# Edits to a minibinder against an actinomycete thioester reductase domain

The target is a thioester reductase (TE) domain-containing protein from Actinomycetes.

Target sequence: MIRRVLVTGATGLVGFEVYDRLRQRADLMGDVTVTGTSRRGSDLLPAVVKWHMGAEPPPVALAGPWDVVINTAADVRWSLRPDAARRANVDTVAALAPLVSPGTHVIHVSTAYAGGHRGDGSSPDLDDYRNSYEWSKAHAERLARELFPRLTVIRPALILGRRSDGRAARFSGLYTLVRGIATGAVPVVAADPQARFDLVPVDDLADLILAAMGDAAMGDAAMGDAVMGDAVMGDAAMGDAVMGDALPVSHALDVVMAALNGWRAARGHEPLQPPRIITPQRWNRFFVPFAREHLTIRQNRMLDLLSVFEPYLVSTVPLPVTHAVNGVDGCLRASVRYWASTNPRLAAMNPLPWRGDAAA

Starting binder sequence: SEEEKKEKAKKKLKEYEEEVKKSINDPDVDPEEIRVSAFELFLEAIEQVDDDDFIEKIMKKINFLSFIFFFKRLLRRKR

Backbone model:
Amino acid sequence: MIRRVLVTGATGLVGFEVYDRLRQRADLMGDVTVTGTSRRGSDLLPAVVKWHMGAEPPPVALAGPWDVVINTAADVRWSLRPDAARRANVDTVAALAPLVSPGTHVIHVSTAYAGGHRGDGSSPDLDDYRNSYEWSKAHAERLARELFPRLTVIRPALILGRRSDGRAARFSGLYTLVRGIATGAVPVVAADPQARFDLVPVDDLADLILAAMGDAAMGDAAMGDAVMGDAVMGDAAMGDAVMGDALPVSHALDVVMAALNGWRAARGHEPLQPPRIITPQRWNRFFVPFAREHLTIRQNRMLDLLSVFEPYLVSTVPLPVTHAVNGVDGCLRASVRYWASTNPRLAAMNPLPWRGDAAA
Amino acid sequence: SEEEKKEKAKKKLKEYEEEVKKSINDPDVDPEEIRVSAFELFLEAIEQVDDDDFIEKIMKKINFLSFIFFFKRLLRRKR
């Protein structure tokens, strides 16, 4: 029996990895067909259909029935206004409804942080979440549970590239911090050095997504007997998964700096200085007022963009992990090295922090 | 010790004050160098010293010296 699989966000970090693996499976096994969709389409990827989800009805090329829909379409920017986050992350779930029949298995990629301050993602209030992204992902989960009778929700931590070489189809999320460090836009961070920096390689996430398609033996092995998520009720909810592993923030920053500076040394560039770490209390009490006195409006706007990382640098609350991973420090190193090799002009900059428009 | 960290911060504040005084009348000094010196001094105090009242005192002194620098450079430019 050949299963028809739809992958949304097929050109994104997660979606491409899943799409690519399903294409290889189709070629080798012949037991699936895969169609991808993305907002702008793709000239390079076969069977990827352009679809602006939420803005237009599904193209005729996407007509069902579908056996599996893997929804990875999202805007992962943490600084979006709430209405933009809703359009990108909630309305796209609603847009899938015409493609989903009672027999369709929907696998929805959420975030490990969709529980919010209440822990279960039940709150509709933006103030119960760390940012609009997490709020919108919680809303998307509630909507998906309402709309899709056969649903699996997968909640990854911060996603890295491939384990072997750090390859990533798109640089989003934590890569904005890496870029900020490399370009001198992040000479200081508000962080707790002992806080948890939770990570997951895209390989492991893709393996879990593919196992969720119905490989019960693979799913049993991947679950193990260490941790079972029982905070989610119902049959579809029993397949929900939280995947990741933590590094101390200080160790993660050391890995980032070592990877950047190793890449730079191999090319004759001077080492970058690590960002300074100050506590959130002192950031708010001293650094922000000082910066407002001494930086231009443009410079302060840049620092405001970086403040969106603070929730991820100060969290001491363990994720309710159901699927542990290992070797995230090695994967982080590879991911940063891959980013640098793909963005060599940025990675090779000689940053001059604190410089801006001078009155002279 | 905490006292050593405070003494180091005071020494750097004194060095900053002398840099400001020297630079006010030197048109070749890039004002951004004064800004960089101010940030490095202040970040070190925030990072190293475990006394918020001391940190606030350092901040106010840096702000005052920085104001004096830019104000006097503005008056010099009018001539």

All structures and binding effects described here were predicted by computation, not measured.

## V49A

The first mutant carried V49A on the starting binder, the initial template. Binder V49, in the loop between helices 2 and 3, hydrogen-bonded through its backbone to target R282. Predicted affinity was lower. Alanine kept that bond, but binder I46 lost contact with target F286, suggesting that valine helped position the neighbouring helix.

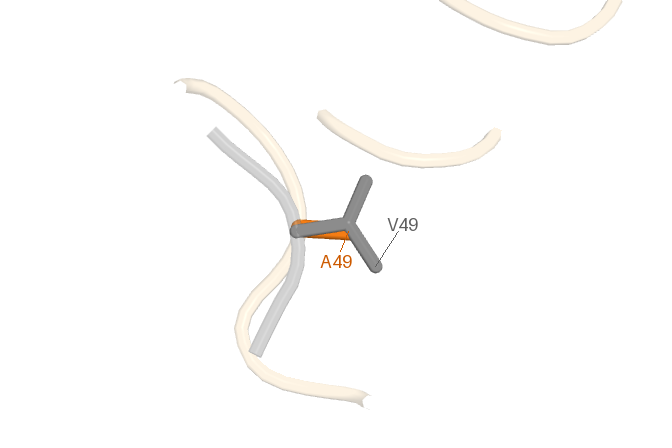
V49A, with the old side chain gray and the new one orange; target residues, blue in these close-ups, are too distant to appear here. Only one of the repeated predictions is pictured each time, with dashes for its possible hydrogen bonds; some don't hold up in repeat predictions, and the text doesn't count them.

## I46Y and R77F

Binder I46, in helix 2, lay against target I278, R282 and F286, while binder R77, in helix 3, had no consistent target contact. With I46Y and R77F, predicted affinity fell sharply. No reliable binding pose emerged. Tyrosine may have been too bulky for its site, although R77F could also have contributed.

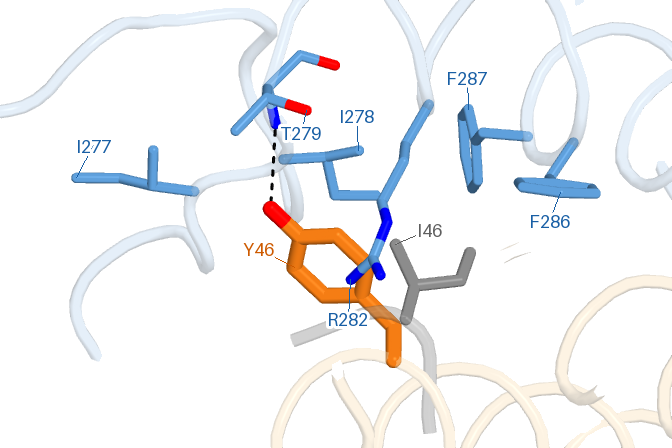
I46Y with target I278, R282, F286 and F287.

## D52R and S66K

This mutant combined D52R and S66K in helix 3. Binder D52 formed salt bridges with target R282 and R285, hydrogen-bonded to Q281 and touched F286; binder S66 only grazed target H294. Predicted affinity was much lower, and the complex could not be modelled with confidence. Placing arginine beside the target's arginines probably turned attraction into repulsion, though the edits were not separated.

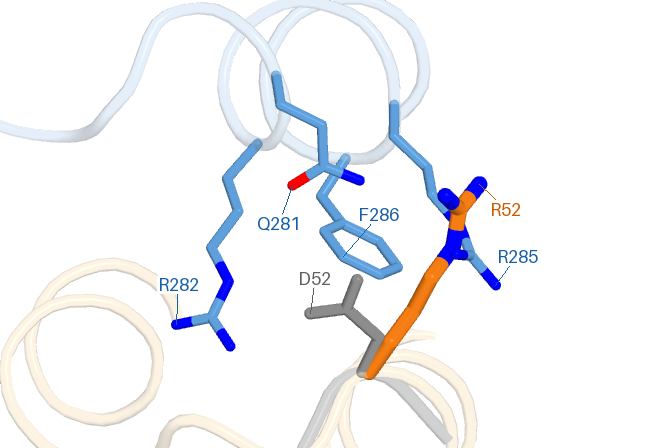
D52R, laid onto the template's pose, with target Q281, R282, R285 and F286.

## I55Q

I55Q replaced a helix 3 isoleucine that rested on target R282 and F286. This edit alone greatly lowered predicted affinity. The binder's placement became uncertain, plausibly because a polar amide was a poor substitute for hydrocarbon against the F286 ring.

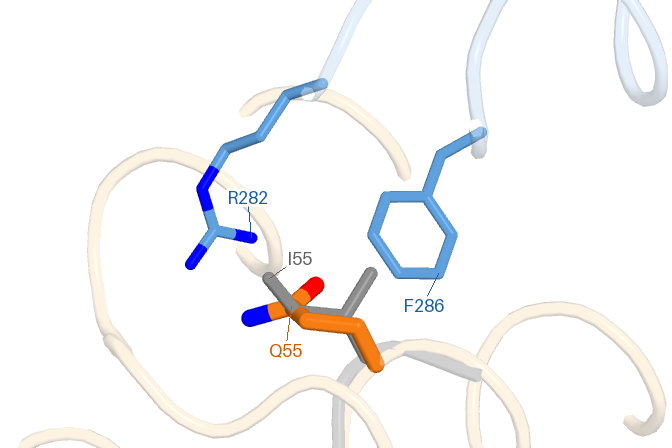
I55Q with target R282 and F286.

## E40Q and N63D

Binder E40, in helix 2, formed a salt bridge with target R276, and binder N63, in helix 3, hydrogen-bonded to target H294. The E40Q and N63D mutant had lower predicted affinity. Q40 made no lasting contact. D63 still bonded to H294, but binder R35 and F39 lost their contacts with that histidine. Either the neutralized charge or this local disturbance could have been responsible.

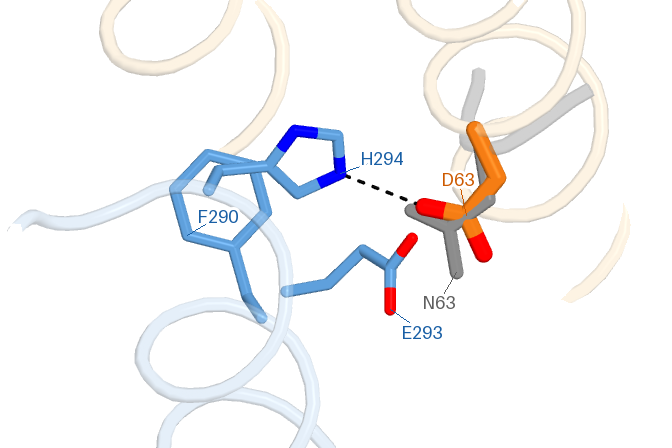
N63D with target F290, E293 and H294.

## R35M and D52L

R35M and D52L changed the helix 2 arginine that bonded to the backbone of target H294 and the aspartate paired with target R282 and R285. A large drop in predicted affinity followed. M35 settled against target H294 and W354, while L52 retained only F286. The nonpolar contacts apparently could not make up for the lost hydrogen bonds and salt bridges.

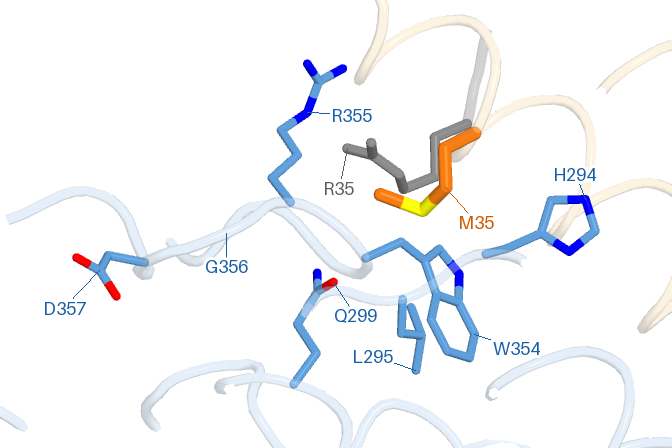
R35M with target H294, L295, W354 and R355.

## V49W

V49W put tryptophan at the binder loop position whose backbone bonded to target R282. Predicted affinity was far lower. That bond survived, but salt bridges from binder D50 to target R282 and from binder D30 to target R355 disappeared. The ring gained no target contact and may have distorted the loop.

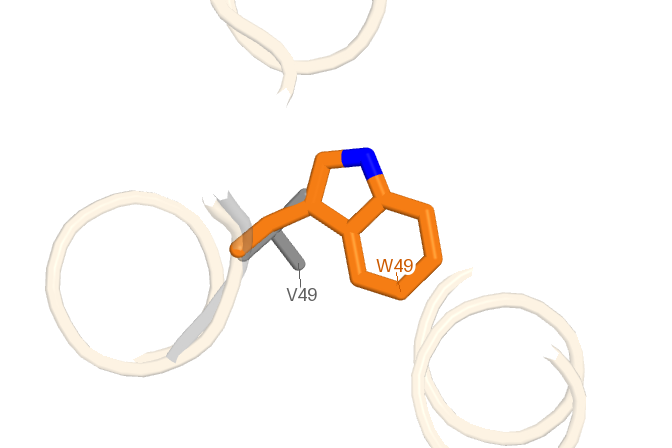
V49W, with no target residue near enough to be drawn.

## L43V and I46L

Both edits lay in helix 2, where binder L43 contacted target R276, F287 and W354, and I46 contacted target I278, R282 and F286. Predicted affinity was higher, and this mutant became the template. V43 kept leucine's partners, while L46 additionally reached F287. Salt bridges from binder D30, E40 and D50 were lost, so a better nonpolar fit was the likely benefit, though neither edit could be credited alone.

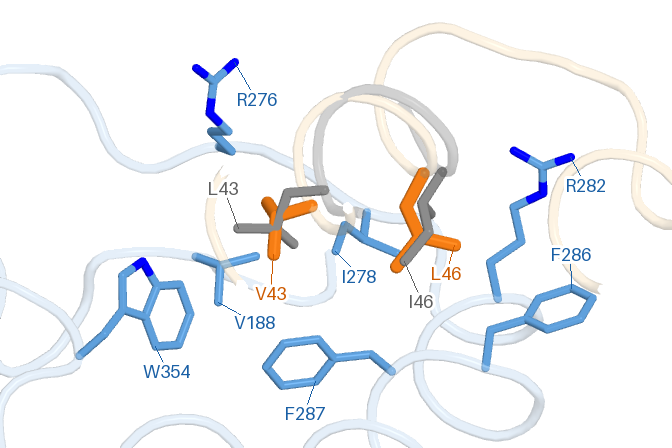
L43V and I46L with target V188, R276, I278, R282, F286, F287 and W354.

## A38L and D52N

Binder A38, in helix 2, scarcely reached target F290, while D52 still paired with target R282 and R285. A38L with D52N lowered predicted affinity. L38 met target F290 and H294, and N52 hydrogen-bonded to R282, but the salt bridges of both D52 and binder E56 were gone. As in the earlier mutants at position 52, losing the negative charge was a plausible cause.

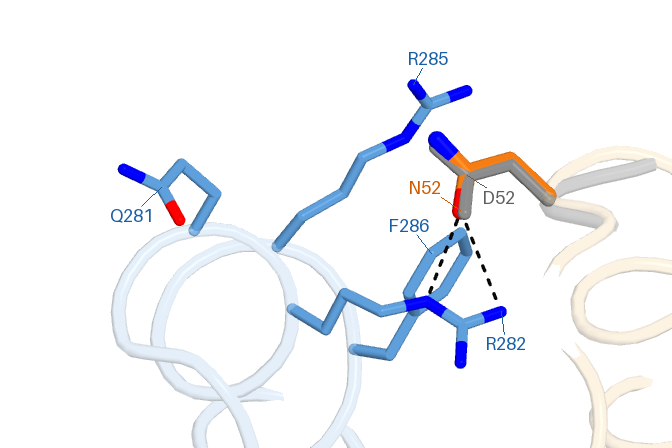
D52N with target Q281, R282, R285 and F286.

## V43I and V49W

This mutant paired V43I, at the position facing target R276, F287 and W354, with V49W in the loop bonded to target R282. Predicted affinity was lower than the template's. I43 added contacts with target V188 and I278, and W49 kept the backbone bond. Tryptophan was the likelier liability, given its earlier result, and the effect of isoleucine remained unresolved.

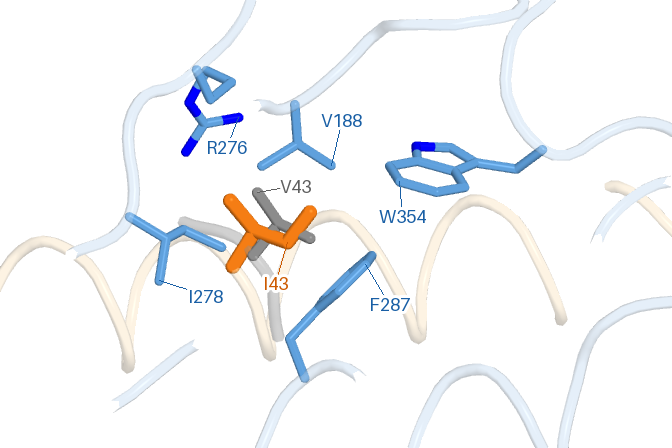
V43I with target V188, R276, I278, F287 and W354.

## V36A

V36A shortened a helix 2 side chain that sat against target W354 and R355. Predicted affinity rose, and the edit joined L43V and I46L in the template. A36 touched only R355, while binder E44 gained a salt bridge with target R276. The smaller residue may have let the helix sit more comfortably against the target's loop.

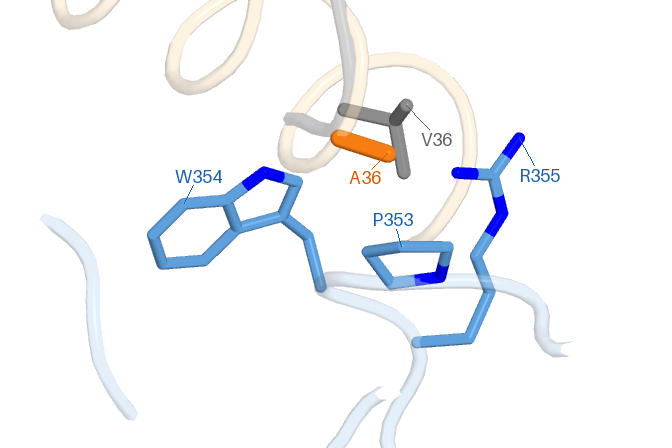
V36A with target P353, W354 and R355.

## I55V and F67R

In helix 3, binder I55 touched target F286 and F67 had no stable partner. I55V with F67R left predicted affinity about the same, so the template was retained. V55 preserved the F286 contact, suggesting that nonpolar character mattered more here than length. R67 formed a salt bridge with target E293, without evident net benefit.

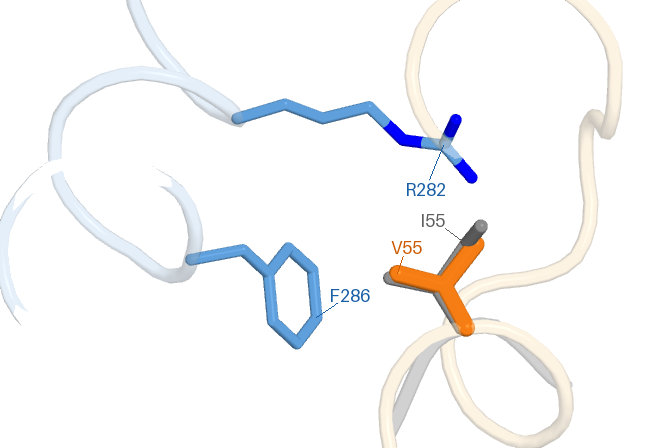
I55V with target R282 and F286.

## E44D and F67R

E44D shortened the helix 2 glutamate that lay along target R276 and paired with its charge, while F67R again replaced the unengaged phenylalanine. Predicted affinity hardly changed, and neither edit was kept. D44 maintained the salt bridge but lost the packing, and R67 again reached target E293. That added bridge may have been too solvent-exposed to contribute much.

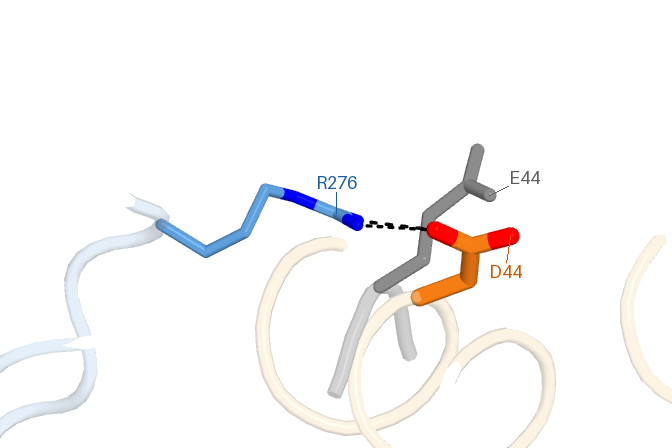
E44D with target R276.

## E33D

Binder E33, in helix 2, formed a salt bridge with target R355. With E33D, predicted affinity was essentially unchanged, and the template stayed. Aspartate made the same bridge, so the flexible arginine seemed to accept either acid.

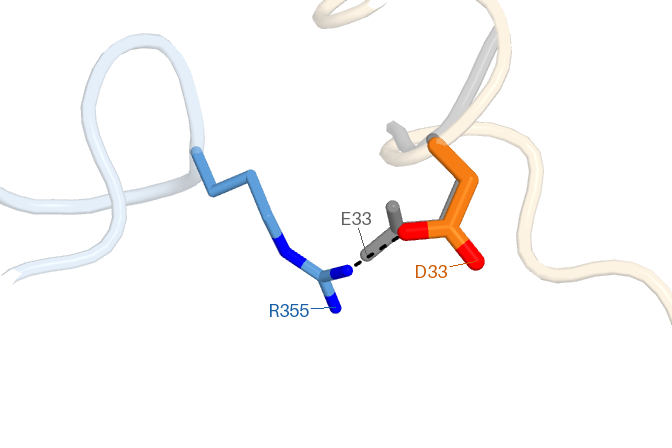
E33D with target R355.

## M59Y and N63T

In helix 3, binder M59 covered target F286 and F290, and N63 bonded to target H294. The M59Y and N63T mutant had similar predicted affinity and was not carried forward. Y59 kept both aromatic partners and added hydrogen bonds to target E293 and the backbone of P289 and F290, while T63 still bonded to H294. These extra contacts did not explain the unchanged outcome.

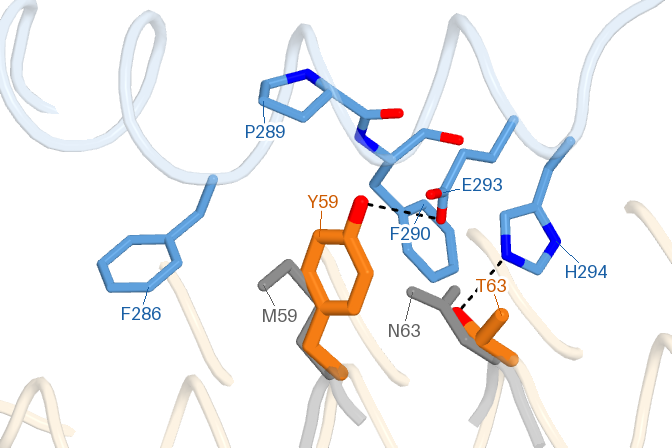
M59Y and N63T with target F286, P289, F290, E293 and H294.

## E32D

E32D shortened the helix 2 glutamate that hydrogen-bonded to the backbone of target G356. Predicted affinity stayed level, and the edit was not adopted. D32 retained the bond and also touched target R355, suggesting that either length suited this site.

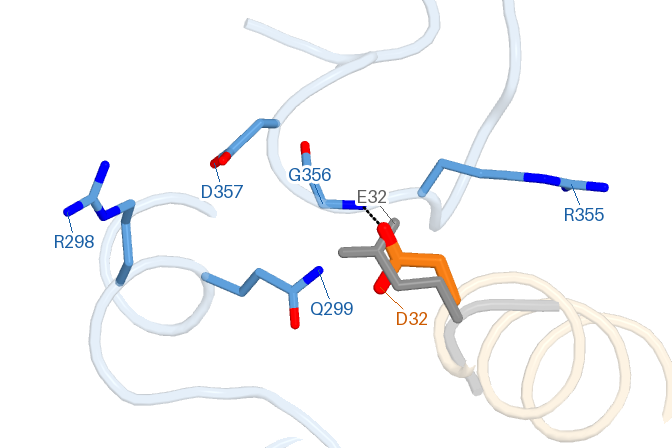
E32D with target R355 and G356.

## Final design

The best design carried V36A, L43V and I46L. It had a confidently modelled interface and higher predicted affinity than the starting binder.

Final binder sequence: SEEEKKEKAKKKLKEYEEEVKKSINDPDVDPEEIRASAFELFVEALEQVDDDDFIEKIMKKINFLSFIFFFKRLLRRKR

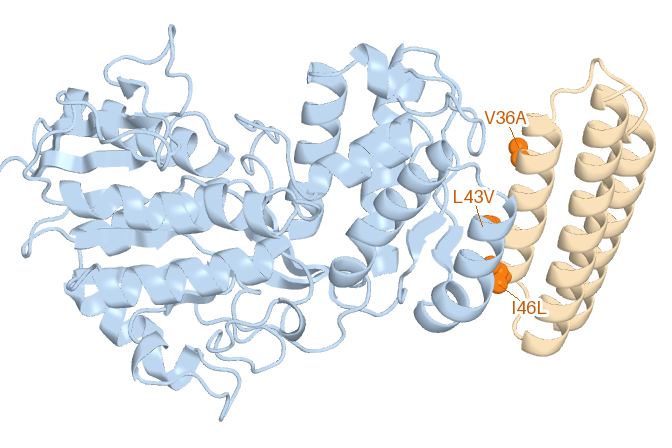
The final complex, with the target pale blue, the binder pale orange and side chains that differ from the start as orange spheres.

## What the predictions favored

The predictions favored a nonpolar binder face against target I278, F286, F287, F290 and W354. Binder F39, F42 and I62 contributed to it but were never edited. Fit appeared to matter more than bulk: alanine was preferred at 36, and valine at 43 together with leucine at 46. Position 55 suited a branched nonpolar residue, and loop position 49 did best with valine.

Around this core, acidic binder residues complemented the target's arginines: E44 and E47 at R276, D52 at R282 and R285, E56 at R285, and E33 at R355. Aspartate was tolerated at 32, 33 and 44. Binder R35 and N63 supplied hydrogen bonds to target H294, while new contacts with target E293 brought no clear predicted gain.

The predictions argued against glutamine at 55 and alanine or tryptophan at 49. On the weaker evidence of paired edits, they also disfavored tyrosine at 46 and removing or reversing the negative charge at 52.